The starting design was a 67-residue, three-helix minibinder against a luciferase domain-containing protein from Halobacteria.

Target: MSSTTPSREQLVDELTATVATWPGIEVAPHRFEGSEFTLGPREVGHVHRFGILDINYPRRLRDTLIDEGRTGEHHVVPDSGWTTFRIRTGADLEPARWLLRLSYLYHVATLRRRPELAGVVGDVDVEGELDAMSPSPRVRESFDRVLD

Starting design: MTPYERFRALEKRWLEEGEREFRAFLRAIGITFEDFDDEDDYMSQLYAYASKVGDYEEFYRAYIASR

Predicted starting complex, target first:
Amino acid sequence: MSSTTPSREQLVDELTATVATWPGIEVAPHRFEGSEFTLGPREVGHVHRFGILDINYPRRLRDTLIDEGRTGEHHVVPDSGWTTFRIRTGADLEPARWLLRLSYLYHVATLRRRPELAGVVGDVDVEGELDAMSPSPRVRESFDRVLD
Amino acid sequence: MTPYERFRALEKRWLEEGEREFRAFLRAIGITFEDFDDEDDYMSQLYAYASKVGDYEEFYRAYIASR
């Protein structure tokens, strides 16, 4: 049994294994030995080998999350709808999961607006899960149109 | 031309070329603008696609030089 502290690669693999279980998620190779998480035609996010997690949100939700200190601007394209969260230790996995799940729920809700794509994501309870995640009022409001 | 101006010119070209390819991709799979929540959603997905098809290394180096 190894007693060593998990490497960033091991943390990235653990996160990836978790996300791969989410209904409709496909995992594919990404640049820099990373993994990309897609939901049909949409990218939810991708993680690089070094623990750099880039997550896709509409720009208004991205701005809210950055304003609230949950994540940071994208490391190259700060004016995009993308954020960067850095995974350094095991304590970062739950915040990373929370951020990815939030993106996932938004993209699930958006995909369901087109009936032929709704089957891809199964019976995910977007509103129930979102409420259980205890989002701020501004984060919650970002879902209003896609939950309408 | 300053490093900042060079970066902005490269970014514009990168997005224009990336968007052409993105729209071709969307057409091939039958996705229209109505399948996006709004422009903010569309633009964030465009950036995702453009970063995969463009010369990311060139773009990144120009960004670093512009700081």

All structures and binding effects described here were computed, not measured.

The binder's second helix lay across the target's strands, with S44 and A48 against target W82, and K52 paired with target E36 and E43. An acidic binder loop (D35, D37, D38) faced target R60, R113, R114 and R145. Aromatic residues from the first and third helices covered the target's V76/V77 loop.

## Variant 1: D38R/F59M

D38R/F59M was predicted to impair binding relative to the starting design, the initial reference. Binder D38 had formed salt bridges with target R60 and R145, while F59 in helix 3 had covered target V76 and V77. The variant could not be placed reliably, so charge repulsion and lost aromatic packing both remained possible causes.

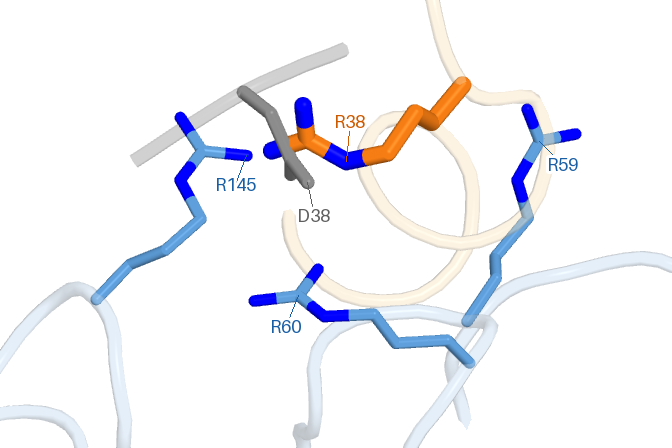
D38R overlaid on the reference pose near target R59, R60 and R145, with the old side chain gray, the new one orange and target residues blue. Dashes in these pictures mark polar contacts in a single prediction; only those that persist from model to model count as bonds in the text.

## Variant 2: A48R

A48R was expected to hurt. The helix 2 alanine had sat against target E43 and W82, and no dependable pose emerged with arginine. The space was probably too tight for a long side chain, despite the nearby negative charge.

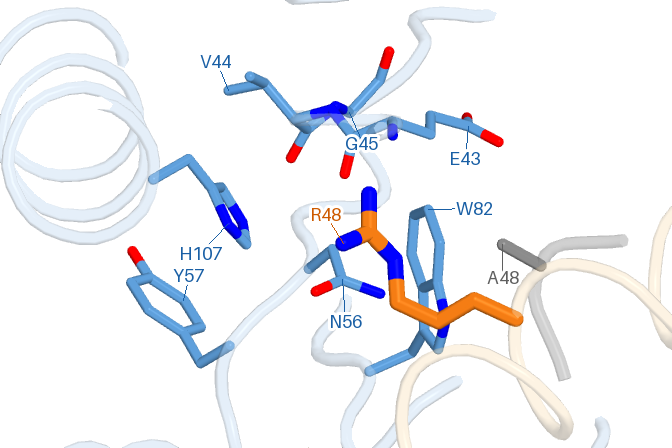
A48R overlaid on the reference pose among target E43, N56 and W82.

## Variant 3: S44E/A48H

The pair S44E/A48H was predicted to be damaging. Binder S44 had hydrogen-bonded to the backbone of target Y57 and touched target G81, one helical turn from binder A48. The variant's placement was uncertain; either larger residue may have crowded this close-fitting face.

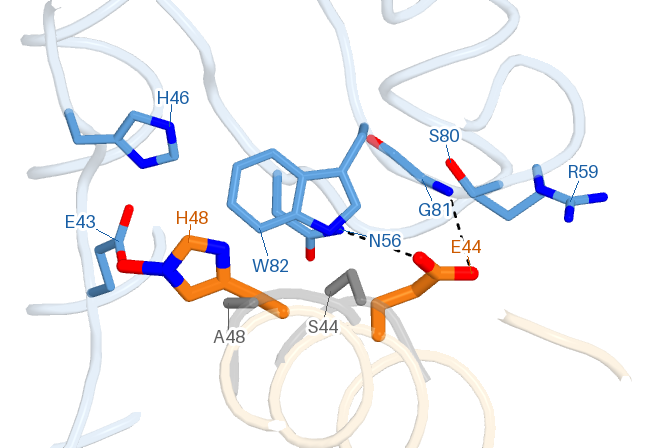
S44E/A48H with target E43, N56, G81 and W82.

## Variant 4: S44N/S51F

S44N/S51F was predicted to improve binding and became the reference. The amide of binder N44 hydrogen-bonded to the target backbone at both Y57 and G81, and the residue rested against target W82. Binder F51 kept the serine's backbone bond to target R31, while D40 and M43 lost contacts with target R59. The added hydrogen bonding may have helped, but neither mutation was tried alone.

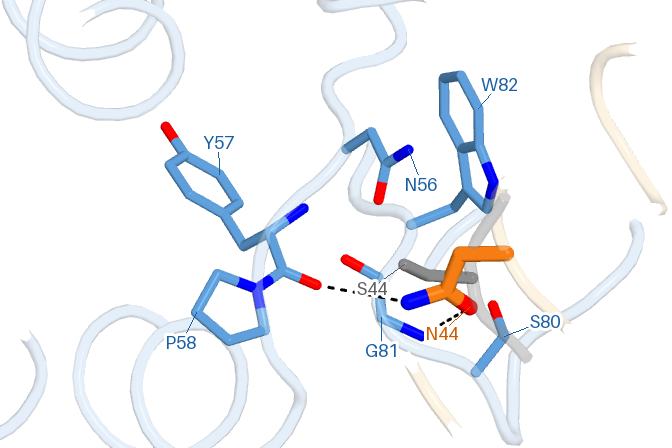
S44N beside target Y57, G81 and W82.

## Variant 5: V53P

Binding was predicted to suffer with V53P. The valine, in the loop after helix 2, had made no persistent target contact, and the variant had no reliable pose. Proline restricts the backbone and lacks an amide hydrogen, so it may have distorted the turn near target R31.

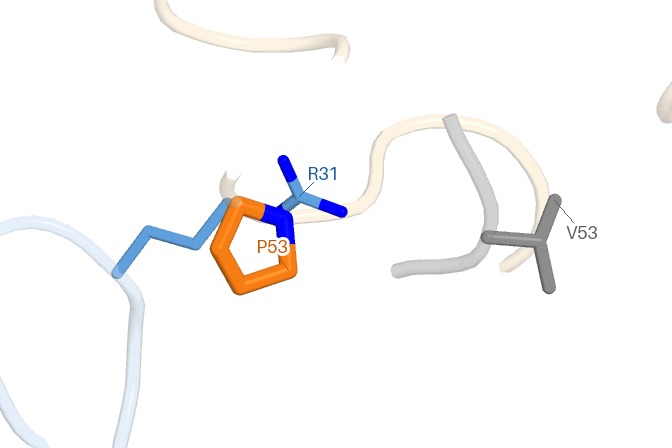
V53P overlaid on the reference pose near target R31.

## Variant 6: Y47D

Y47D was expected to hurt binding. The helix 2 tyrosine had leaned on target V77, whereas the variant found no convincing placement. A short, charged aspartate was presumably a poor partner for that nonpolar surface.

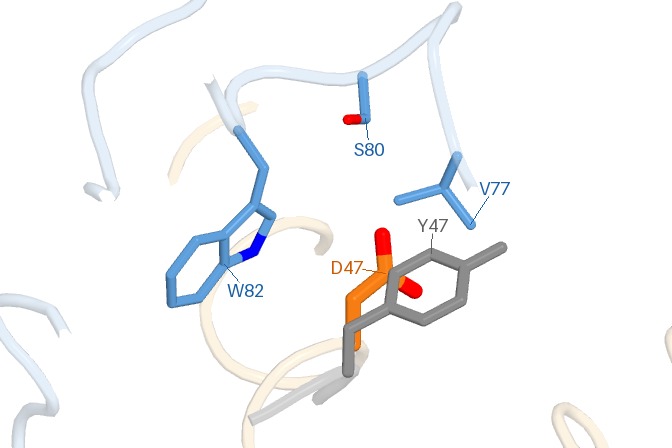
Y47D with target V77, S80 and W82.

## Variant 7: F7Y

F7Y was predicted to be advantageous and was carried forward. Neither residue at this helix 1 position held a steady target contact. Elsewhere, binder Y47 gained packing against target W82, and F51 against target H46 and H74, while G30 lost its bond to target R114 and Y56 its contact with target F32. The hydroxyl seemed to act indirectly, perhaps by adjusting how helix 2 sat.

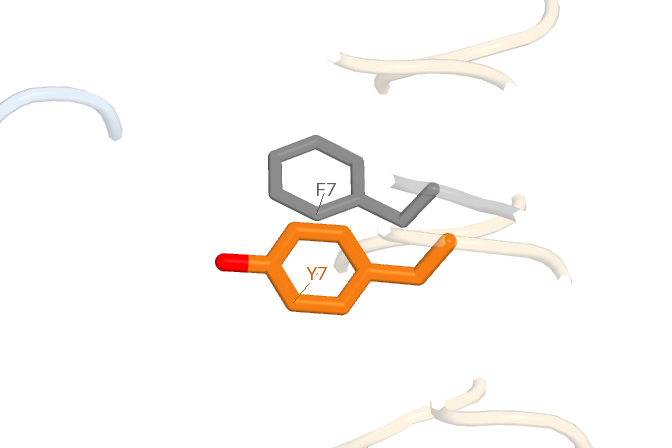
F7Y, with no target residue near enough to draw.

## Variant 8: D37L/F51Q

D37L/F51Q was predicted to be severely damaging. Binder D37 had formed salt bridges with target R113 and R145, and F51 had nestled among target H46, H74, V77 and W82. No trustworthy pose remained. Polar glutamine probably filled that largely aromatic site poorly, although its effect could not be separated from the leucine's.

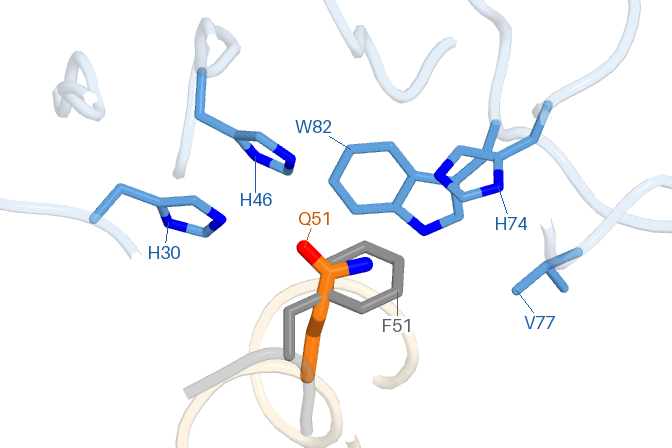
F51Q among target H46, H74, V77 and W82.

## Variant 9: G18A/D37L/V53T

Together, G18A/D37L/V53T were predicted to impair binding. Binder L37 traded salt bridges for packing against target Y106, R113 and V146, and position 18 in helix 1 remained without steady contact. Binder positions 52 and 53 lost backbone bonds to target R31, and N44 and F51 lost some packing. These losses may have outweighed the leucine's new contacts.

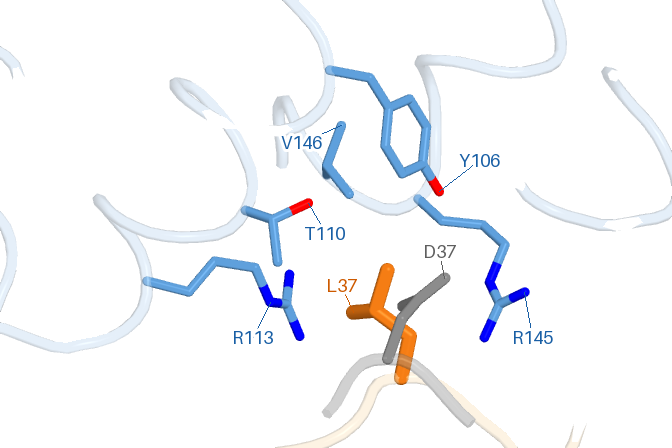
D37L near target Y106, R113, R145 and V146.

## Variant 10: I29R/Y49M/E57T

I29R/Y49M/E57T was expected to help, and it became the reference. Binder R29 and M49 made no lasting target contact. In helix 3, T57 only grazed target R31 and F32, where glutamate had formed a salt bridge with that arginine. Binder N44 gained packing against target N56, and K52 lost some against target E36. The contacts did not clearly explain the gain.

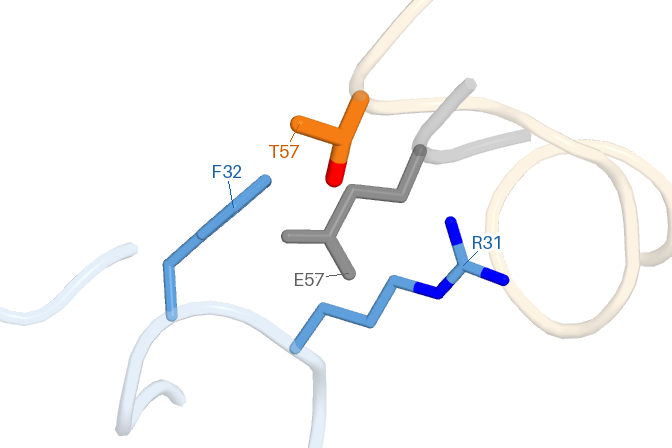
E57T beside target R31 and F32.

## Variant 11: A48R/K52Y

A48R/K52Y was predicted to impair binding greatly. The variant, which lacked a credible pose, again put arginine against target E43 and W82. It also removed the lysine that had bridged target E36 and E43, so lost charge pairing plausibly compounded crowding.

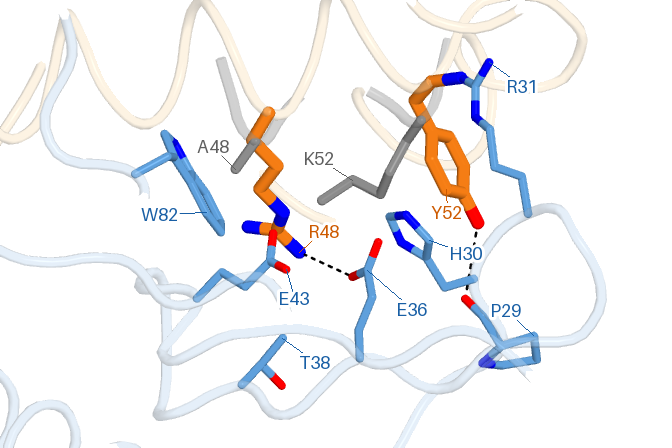
A48R/K52Y with target R31, E36, E43 and W82.

## Variant 12: F59M

On its own, F59M was expected to hurt badly. The phenylalanine had rested on target V76, but methionine held no stable contact. The binder shifted, separating W14 from target V77 and D35 from target R114. The rigid ring apparently helped set the orientation of the whole binder.

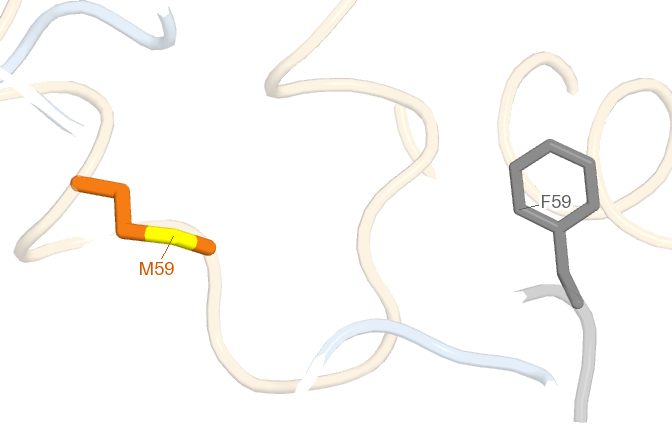
F59M, with the reference binder overlaid on the new pose and no target residue near enough to draw.

## Variant 13: Y63W

Y63W was predicted to be damaging. Tryptophan kept this helix 3 position against target H75 and V76 but lost the tyrosine's hydrogen bond to the H75 backbone. Binder N44 and Y56 also lost packing, although D37 gained a backbone bond to target R145. A larger ring seemed no substitute for the hydroxyl.

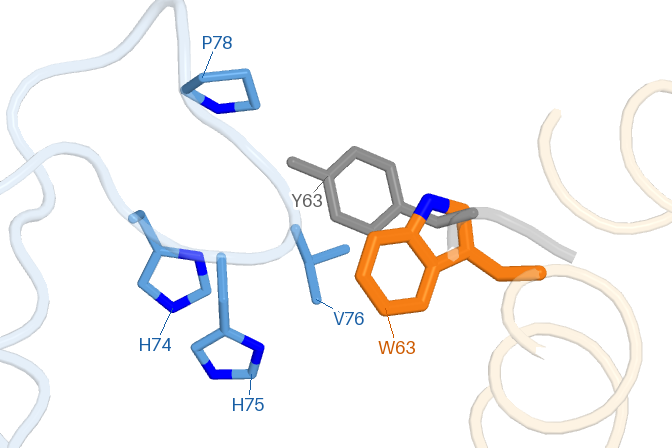
Y63W beside target H74, H75 and V76.

## Variant 14: D41W/Q45M/K52E

A large loss of binding was predicted for D41W/Q45M/K52E. Along helix 2, D41 had paired with target R42, Q45 had hydrogen-bonded to the backbone of target E43, and K52 had bridged target E36 and E43. The variant could not be positioned with confidence. Removing two polar partners and setting an acid against acids could each have contributed.

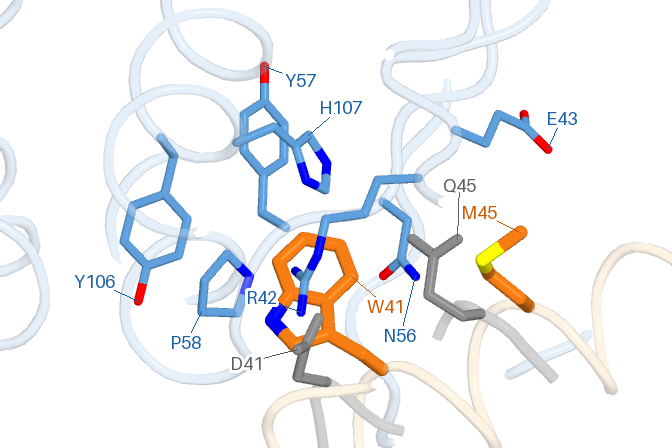
D41W/Q45M near target R42, E43, N56 and Y106.

## Variant 15: E11K/D37A

E11K/D37A was predicted to improve binding and was kept. Position 11 in helix 1 had no steady target contact before or after. Binder A37 merely brushed target Y106, T110 and R113, giving up the aspartate's salt bridges, and D38 lost its bridge to target R145. Meanwhile, binder D41 took over hydrogen bonding to target Y106. A small residue may have made room for that exchange, but an indirect effect of K11 was also possible.

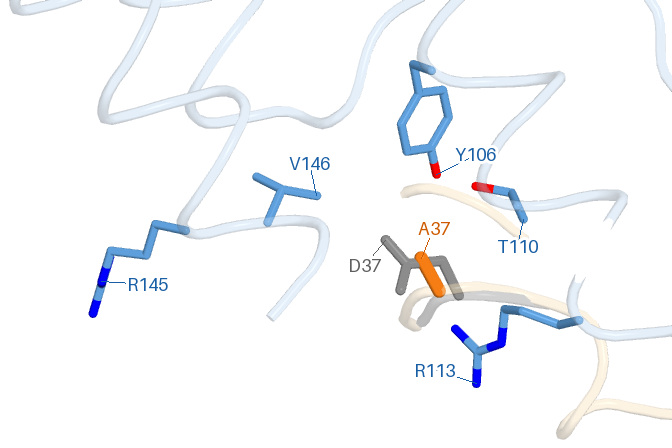
D37A near target Y106, T110, R113 and R145.

## Variant 16: L10A/E17D/I31L

L10A/E17D/I31L was expected to hurt. Binder L31 touched target P41 as isoleucine had, and positions 10 and 17 made no steady target contact. Target R31 lost hydrogen bonds to binder V53 and T57 and gained one to G54. The cause was unclear, though helix 1 may have become less stable.

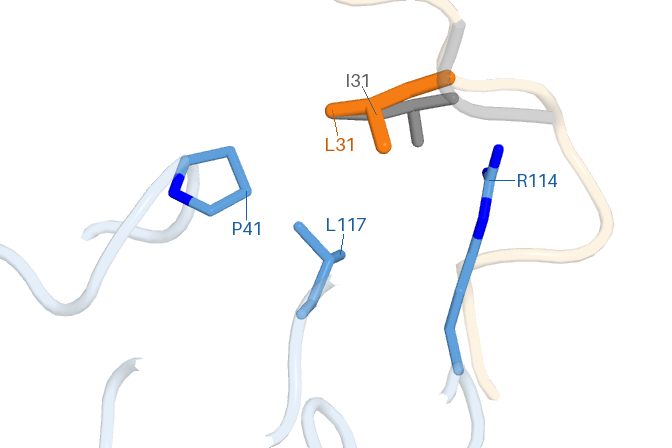
I31L beside target P41, R114 and L117.

## Final design

Variant 15 was the best overall and was predicted to bind far better than the start, with a confidently modelled interface. It carried F7Y/E11K/I29R/D37A/S44N/Y49M/S51F/E57T.

Final sequence: MTPYERYRALKKRWLEEGEREFRAFLRARGITFEDFADEDDYMNQLYAMAFKVGDYTEFYRAYIASR

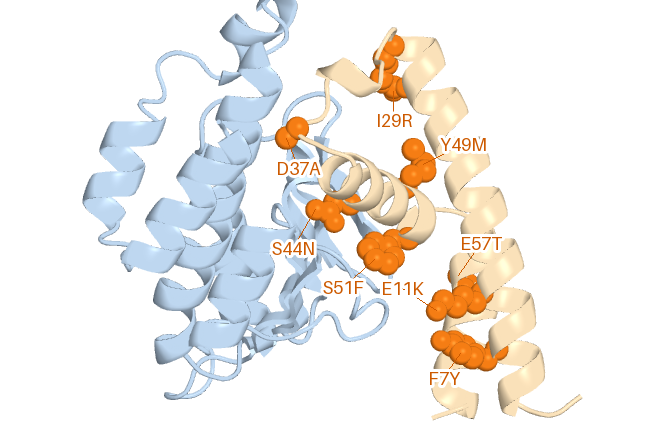
The final complex, with the target pale blue, the binder pale orange and side chains that differ from the start as orange spheres.

## What the predictions favored

The predictions favored a close fit of binder helix 2 around target W82: asparagine at 44 to bond with the target backbone, a small residue at 48, and aromatic rings at 47 and 51. Complementary polar residues flanked this core, with binder D41 facing target R42, Q45 the backbone of target E43, and K52 target E36 and E43. Of these positions, only 47 and 48 were varied alone.

At the target's H75/V76 loop, single mutations supported phenylalanine at binder position 59 and a hydrogen-bonding tyrosine at 63. In the binder's acidic loop, D35 retained its salt bridge to target R114, but the charge at 37 was dispensable, at least alongside E11K.

The binder changes to avoid, by these predictions, were bulk at 48, proline at 53, loss of the interface rings, and charges matching those of the target residues opposite.